Engineer: The binder covers a mostly helical surface of a Roadblock/LAMTOR2 domain-containing protein from Sorangium, where leucines and valines lie among acidic residues and a loop tyrosine.

The target sequence: MKPQQAPTDVPRDAVGRCLEEAAQGSGVRAVALAGEQGTLLGGAGGEEDLALLAALGAGCADRIAGYAELDELVDVVSGGDDFYATRLTVCDRTFYLASIGARIPRQHKVAAELGKILAPVLSA

The starting minibinder, 79 residues long: MSERERQRYIRMLKRFIRRLKPFIARLERKKAGRQRELANGEAPDSEATTAELAWLKNLIARAKSYLERVKQALAEAEQ

Computed backbone of the complex, before any changes:
Amino acid sequence: MKPQQAPTDVPRDAVGRCLEEAAQGSGVRAVALAGEQGTLLGGAGGEEDLALLAALGAGCADRIAGYAELDELVDVVSGGDDFYATRLTVCDRTFYLASIGARIPRQHKVAAELGKILAPVLSA
Amino acid sequence: MSERERQRYIRMLKRFIRRLKPFIARLERKKAGRQRELANGEAPDSEATTAELAWLKNLIARAKSYLERVKQALAEAEQ
């Protein structure tokens, strides 16, 4: 989906609640879901900059060549904690899931739940 | 916060600023390079390069926003 539809039409609060619930008890400090181009679609976490986390997650998950700087930016943002980024397929579209502290557990189930939240926006 | 803790915090913020500025500058140069490739017809896959440019613009904007927040925190700590 183009950036204009993703940032303005996505139910950001619902995405954030889904991710917050998935992160419960897992050691995750912050989590962000990113759309194409690394746009923040929703997230959860205390003090972290979720929009920057989403942009970094997209770049790291796709392993964009020639951007060794991403590792250093990740270190600055994470404060040296573990950083995780992966691609998710939701409604046949690619999204990115980034987290600090721990990996989000049960990602297949999380993708299914995100599908219910995002399907009305993505099917339009 | 003690004066010693405050000074340590200030040094940390200054270190962050020193690290972030060169990162942003390198990203800006990569963005300029991709823009030239598209303008000169030198991009092997113009659709992929256009998507990379959009990602770069977003990442640079987020990094600059983070840098400004660090600068504001430094200004407040030095009051």

Analyst: Every structure and binding outcome here is a prediction from a modeled interface, with nothing measured. Substitutions are in the binder, and each candidate is built on and compared with the incumbent, the best design so far.

Engineer: Binder Leu27 in helix 1 rests against target Tyr67, and Ala54 in helix 2 against target Gln37. Verdict on L27H with A54S?

Analyst: Predicted to be strongly detrimental. No reliable pose emerges, but both side chains become more polar, which may weaken their packing.

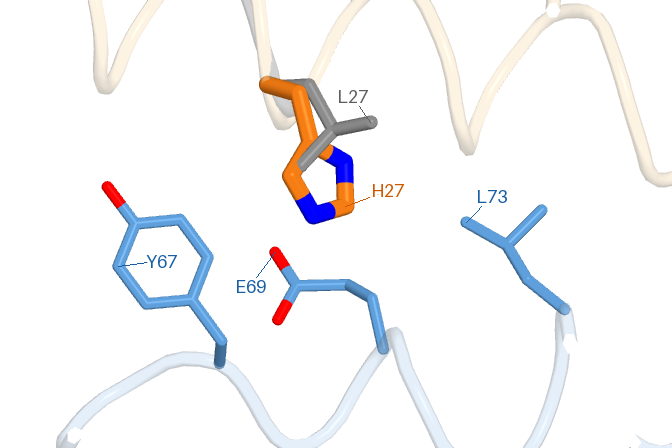
L27H overlaid on the incumbent's pose near target Tyr67 and Glu69, with the old side chain gray, the new orange and target residues blue. The close-ups each come from a single predicted structure, whose polar contacts are dashed; some don't hold up in repeat predictions, and the text doesn't count them.

Engineer: Lys30 in helix 1 hydrogen-bonds to the target's Gly66 backbone, touches Tyr67 and salt-bridges Glu69. Arg62 in helix 2 meets target Ala51 and Leu52. Is K30S with R62M likely to harm binding?

Analyst: Yes, likely harmful. The pose is uncertain, though serine is uncharged and probably too short to replace lysine.

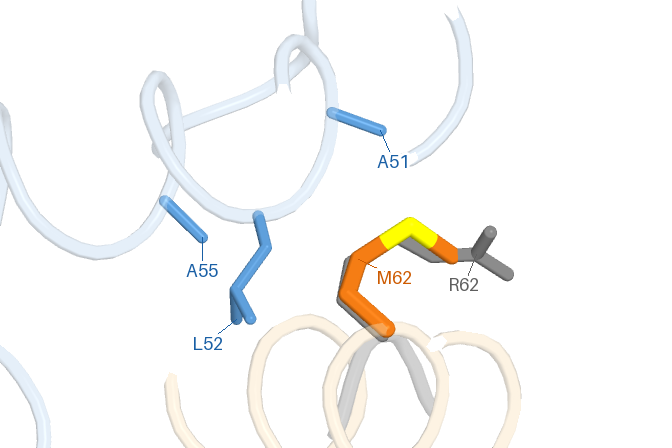
R62M beside target Ala51, Leu52 and Ala55.

Engineer: Arg26 in helix 1 salt-bridges target Glu69 and Glu72. Trp55 in helix 2 lies among target Gln37, Gly59, Ile64, Tyr67 and Leu70, hydrogen-bonding to the Ala55 backbone. Would R26Y with W55M make the binder better?

Analyst: Probably not; it looks far worse, with no dependable pose. Losing both a positive charge and the broad indole ring may explain that.

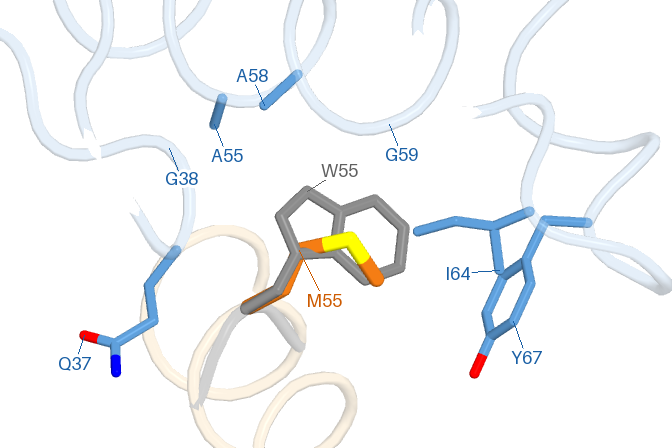
W55M overlaid on the incumbent's pose near target Gln37, Ile64 and Tyr67.

Engineer: K30R changes the lysine by target Glu69, and R69H replaces a helix 2 arginine paired with target Asp49. True or false: together they strengthen binding.

Analyst: False; predicted binding is essentially unchanged, so the incumbent stays. Arg30 preserves lysine's charge and contacts. His69 has no steady partner, suggesting the Asp49 bridge is dispensable here.

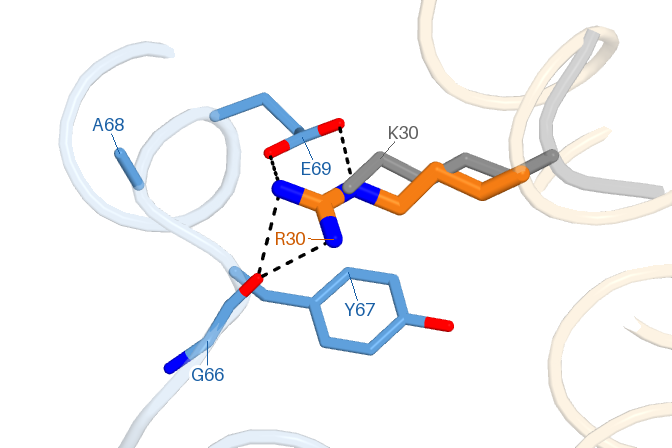
K30R beside target Gly66, Tyr67 and Glu69.

Engineer: Leu20 in helix 1 touches target Val76, and Tyr66 in helix 2 covers target Leu52. Might you tell me if L20A with Y66G makes a weaker binder?

Analyst: Yes, much weaker in the prediction, and without a clear pose. Both remove hydrophobic surface, and glycine may also loosen the helix.

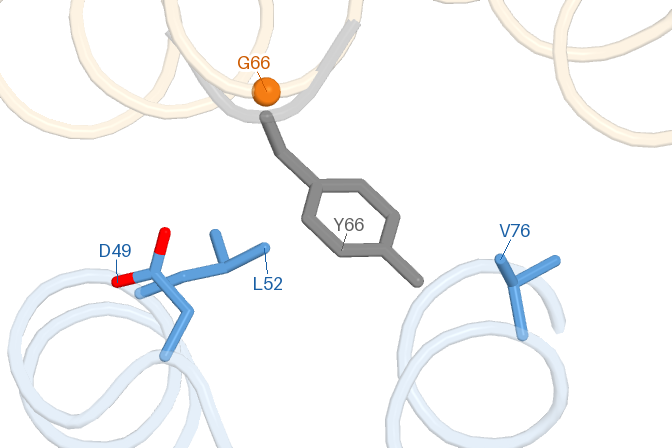
Y66G overlaid on the incumbent's pose near target Asp49, Leu52 and Val76.

Engineer: R26Y replaces the arginine bridging the target's glutamates, and A63E changes a helix 2 alanine grazing target Leu52. Which binds more strongly, candidate or incumbent?

Analyst: The incumbent, by a wide predicted margin. The candidate's contacts are unresolved, but shifting toward negative charge plausibly suits this acidic surface poorly.

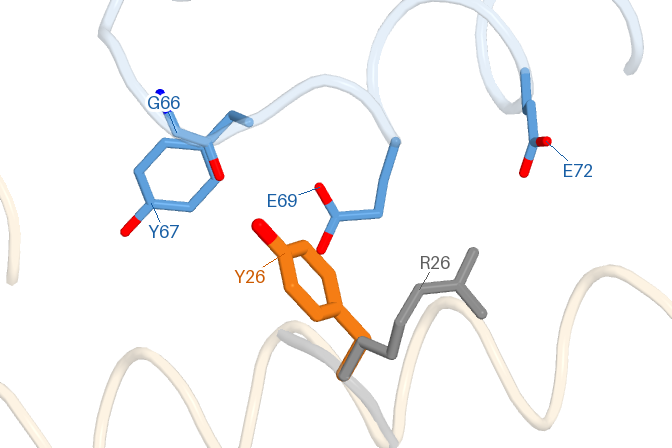
R26Y overlaid on the incumbent's pose near target Glu69 and Glu72.

Engineer: In helix 2, Glu52 hydrogen-bonds to target Tyr67, and Leu59 sits against target Ala55 and Leu56. Verdict on E52D with L59F?

Analyst: Computed as strongly detrimental, with no trustworthy pose. Aspartate may fall short of the tyrosine, while phenylalanine may crowd its neighbors.

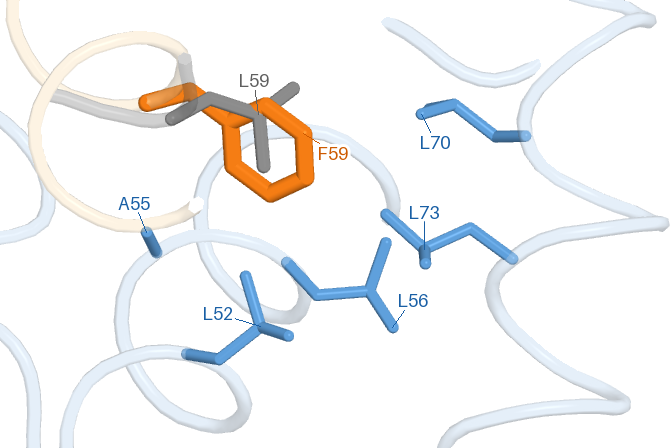
L59F among target Ala55, Leu56 and Leu73.

Engineer: Binder Lys30 and, in helix 2, binder Leu56 both touch target Tyr67. Is K30S with L56R likely to be harmful?

Analyst: Yes, likely harmful. The binder cannot be placed reliably; both substitutions could disturb the packing around that ring.

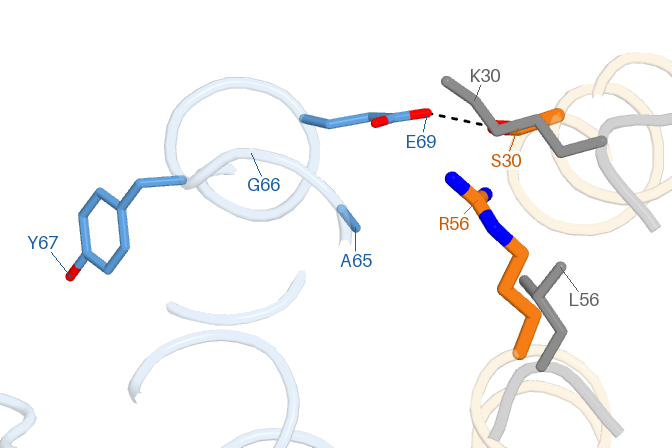
K30S and L56R near target Gly66, Tyr67 and Glu69.

Engineer: Phe23 in helix 1 lies on target Glu72 and Leu73, and Leu59 on target Ala55 and Leu56. Would F23V with L59Y improve the binder?

Analyst: Probably not; it looks worse, and its pose is unsettled. Valine may leave a gap, or position 59 may accommodate aromatic rings poorly.

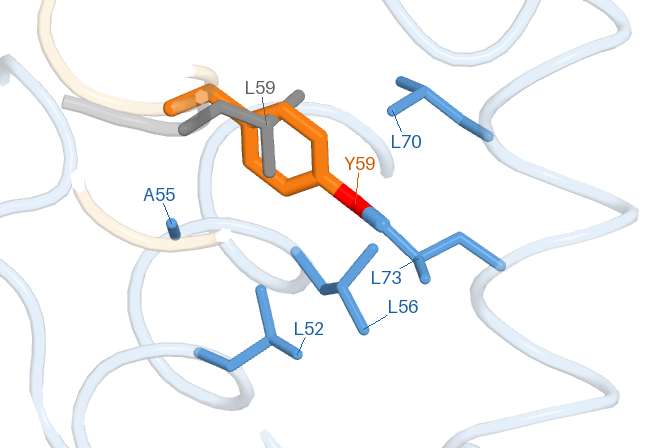
L59Y among target Ala55, Leu56 and Leu73.

Engineer: R26Y removes the bridges to target Glu69 and Glu72, and W55I the ring beside target Ile64 and Tyr67. True or false: the pair strengthens binding.

Analyst: False; binding is expected to weaken. No convincing pose appears, but isoleucine cannot supply tryptophan's side-chain hydrogen bond and probably covers less surface.

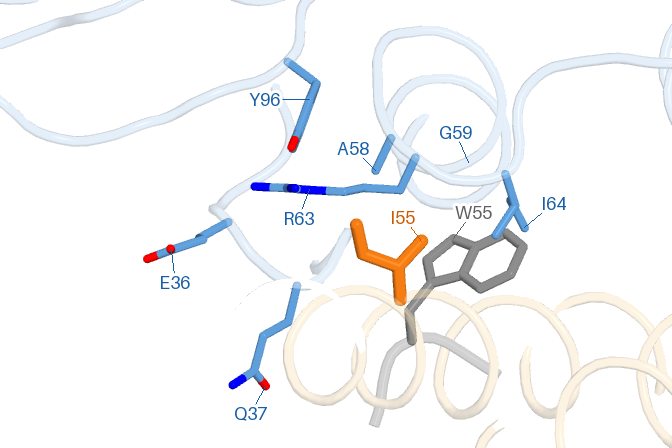
W55I near target Gln37, Gly59 and Ile64.

Engineer: Lys30 contacts target Gly66, Tyr67 and Glu69, while Arg34, further along helix 1, only brushes that tyrosine. I wonder whether K30L with R34N makes a weaker binder.

Analyst: Yes, predicted to be far weaker, with no secure placement. Removing positive charges near an acidic patch is a plausible cause.

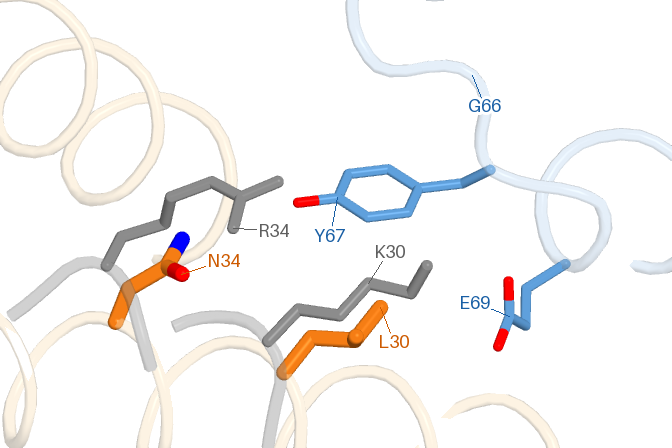
K30L and R34N near target Gly66, Tyr67 and Glu69.

Engineer: Arg62 rests on target Ala51 and Leu52, and Ala63 scarcely reaches that leucine. How does R62Q with A63L rank against the incumbent?

Analyst: The candidate is predicted to bind far more strongly and becomes the incumbent. Gln62 keeps arginine's contacts, while Leu63 packs against target Leu52 and Leu73. It probably fills a hydrophobic gap, though neither substitution is tested alone.

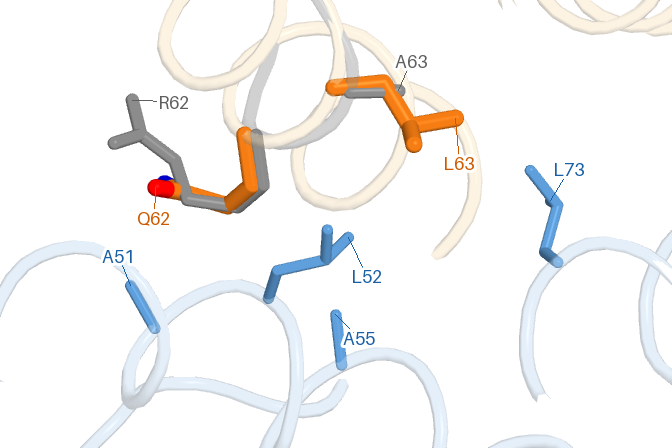
R62Q and A63L beside target Ala51, Leu52 and Leu73.

Engineer: In this incumbent, Phe23 still meets target Glu72 and Leu73, while Arg69 only skims target Asp49. Verdict on F23I with R69K?

Analyst: Predicted to be strongly beneficial, and both carry forward. Ile23 keeps those partners and adds target Glu69, while Lys69 salt-bridges target Asp49. Binder Leu59 trades target Leu56 for Leu73. A closer fit, better charge pairing or both could be responsible.

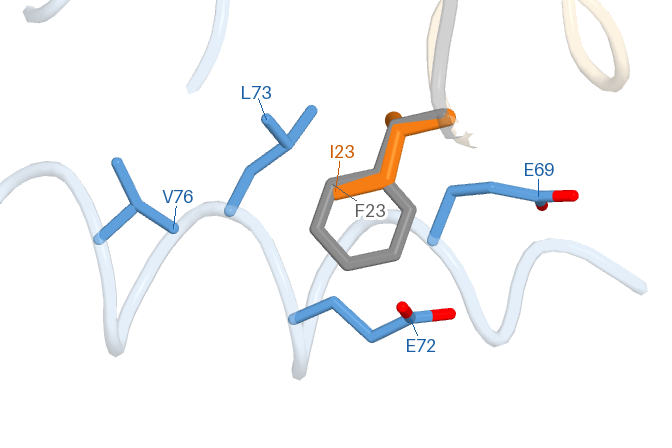
F23I beside target Glu69, Glu72 and Leu73.

Engineer: In helix 1, Phe16 hardly reaches target Val76, and Leu27 now touches target Tyr67 and Glu69. Is F16K with L27V likely to be harmful?

Analyst: No, likely beneficial, and both join the incumbent. Lys16 lies against target Val76, and Val27 retains only target Glu69. Binder Lys30 gains packing on that glutamate, while Leu59 loses target Leu73. These exchanges don't clearly explain the gain, though added positive charge may help.

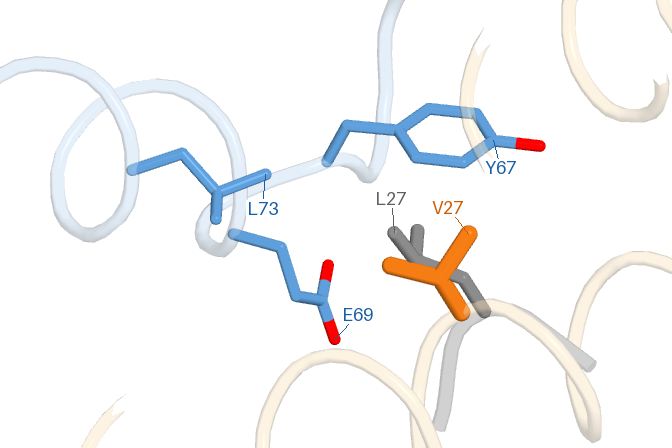
L27V near target Tyr67, Glu69 and Leu73.

Engineer: Arg26 pairs with target Glu69 and Glu72, and Tyr66 now covers target Asp49 and Leu52. Would R26N with Y66W make the binder better?

Analyst: Probably not; it looks worse. Trp66 adds target Val76 and Val77, and binder Arg19 picks up target Glu72. Asn26 still touches target Glu69, but the lost salt bridges may outweigh those gains.

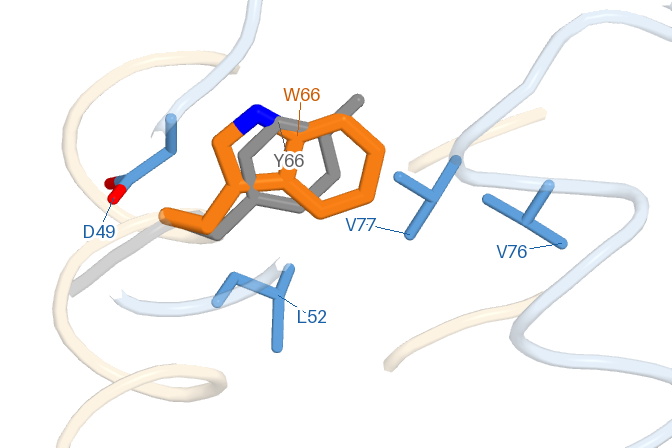
Y66W beside target Asp49, Leu52, Val76 and Val77.

Engineer: Leu20 rests on target Val76, and Arg26 holds those same glutamates. True or false: L20F with R26A strengthens binding.

Analyst: False; modeled binding gets much weaker. Phe20 adds target Leu52 and Leu73, but binder Lys16 loses target Val76. Ala26 touches target Glu69 without pairing charges. Binder Arg19 again bridges target Glu72, apparently an inadequate replacement for Arg26.

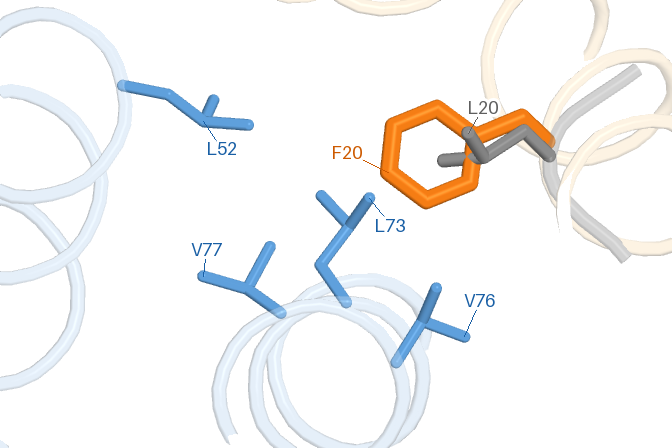
L20F among target Leu52, Leu73 and Val76.

Engineer: Lys30 and Trp55 both touch target Tyr67 and hydrogen-bond to the target's backbone. Could you tell me if K30I with W55H weakens the binder?

Analyst: Yes, it is predicted to be far weaker. Ile30 touches target Ala65 and Glu69 without lysine's polar bonds. His55 bonds to the target's Gln37 backbone and packs only against Gln37 and Ile64. Both positions lose target Tyr67, as do binder Glu52 and Leu56, suggesting that this cluster depends on its members supporting each other.

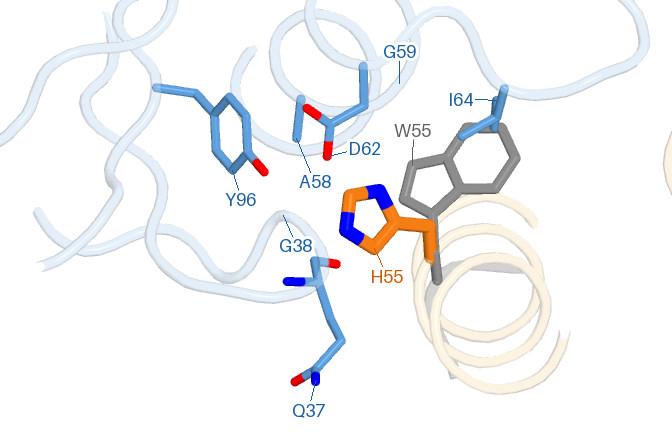
W55H near target Gln37, Gly59 and Ile64.

Engineer: Glu52 hydrogen-bonds to target Tyr67, and Asn58 in helix 2 to the backbone of target Gln37 and Gly38. Rank E52Y with N58W against the incumbent.

Analyst: The incumbent is expected to bind far more strongly. Tyr52 merely grazes target Ile64 and Tyr67. Trp58 keeps the bond to target Gly38 and adds packing there and on Thr39 and Ala55, but binder Trp55 loses target Gln37. Bulk seems a poor exchange for the lost hydrogen bonds.

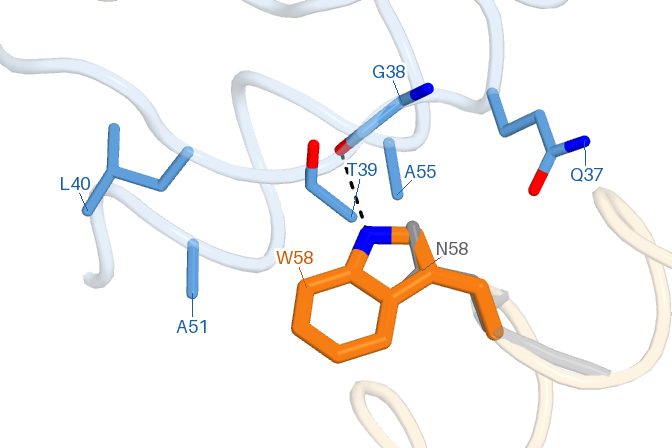
N58W beside target Gly38, Thr39 and Ala55.

Engineer: Lys16 leans on target Val76, and Asn58 holds that same stretch of backbone. Verdict on K16Y with N58T?

Analyst: Detrimental, by prediction. Tyr16 makes only marginal contact with target Val76. Thr58 bonds to target Gln37 and touches Gly38 and Thr39, but loses the Gly38 hydrogen bond. Binder Leu20 and Trp55 lose target Val76 and Gln37 respectively, so both regions may loosen.

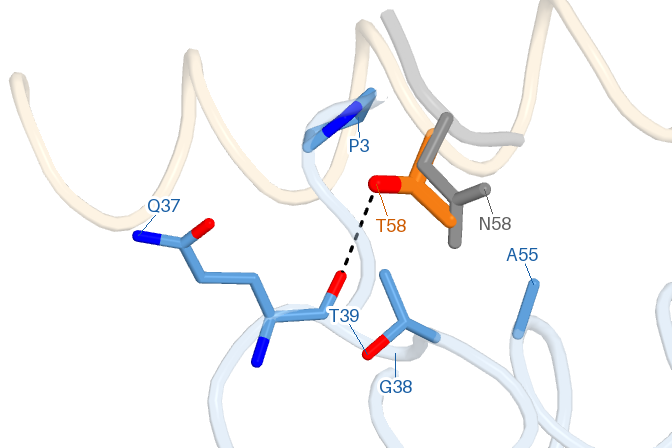
N58T beside target Gln37, Gly38 and Thr39.

Engineer: Which design ranks best overall?

Analyst: The one carrying F16K, F23I, L27V, R62Q, A63L and R69K. It has a confidently modeled interface and is predicted to bind far better than the start.

Its sequence: MSERERQRYIRMLKRKIRRLKPIIARVERKKAGRQRELANGEAPDSEATTAELAWLKNLIAQLKSYLEKVKQALAEAEQ

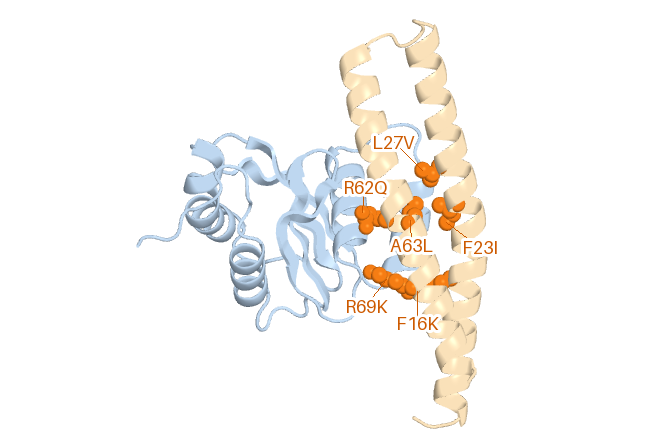
The final complex, with the target pale blue, the binder pale orange and side chains that differ from the start as orange spheres.

Engineer: What does this target want from a binder?

Analyst: The predictions favor aliphatic side chains on its hydrophobic patch: binder Leu20 on target Val76, Ile23 on target Leu73, and Leu63 against target Leu52 and Leu73, with binder Tyr66 alongside. They also favor long positive side chains facing target Glu69 and Glu72, namely binder Arg26 and lysine or arginine at 30. Binder Trp55, Glu52 and Leu56 gather around target Tyr67, while binder Asn58 hydrogen-bonds to the target's backbone.

They disfavor candidates that neutralize binder positions 26 or 30, shrink Trp55, put an acid at 63, or place aromatic rings at 52, 58 or 59. Extra contacts do not guarantee a better design, and since the substitutions come in pairs, each single-position preference remains an inference.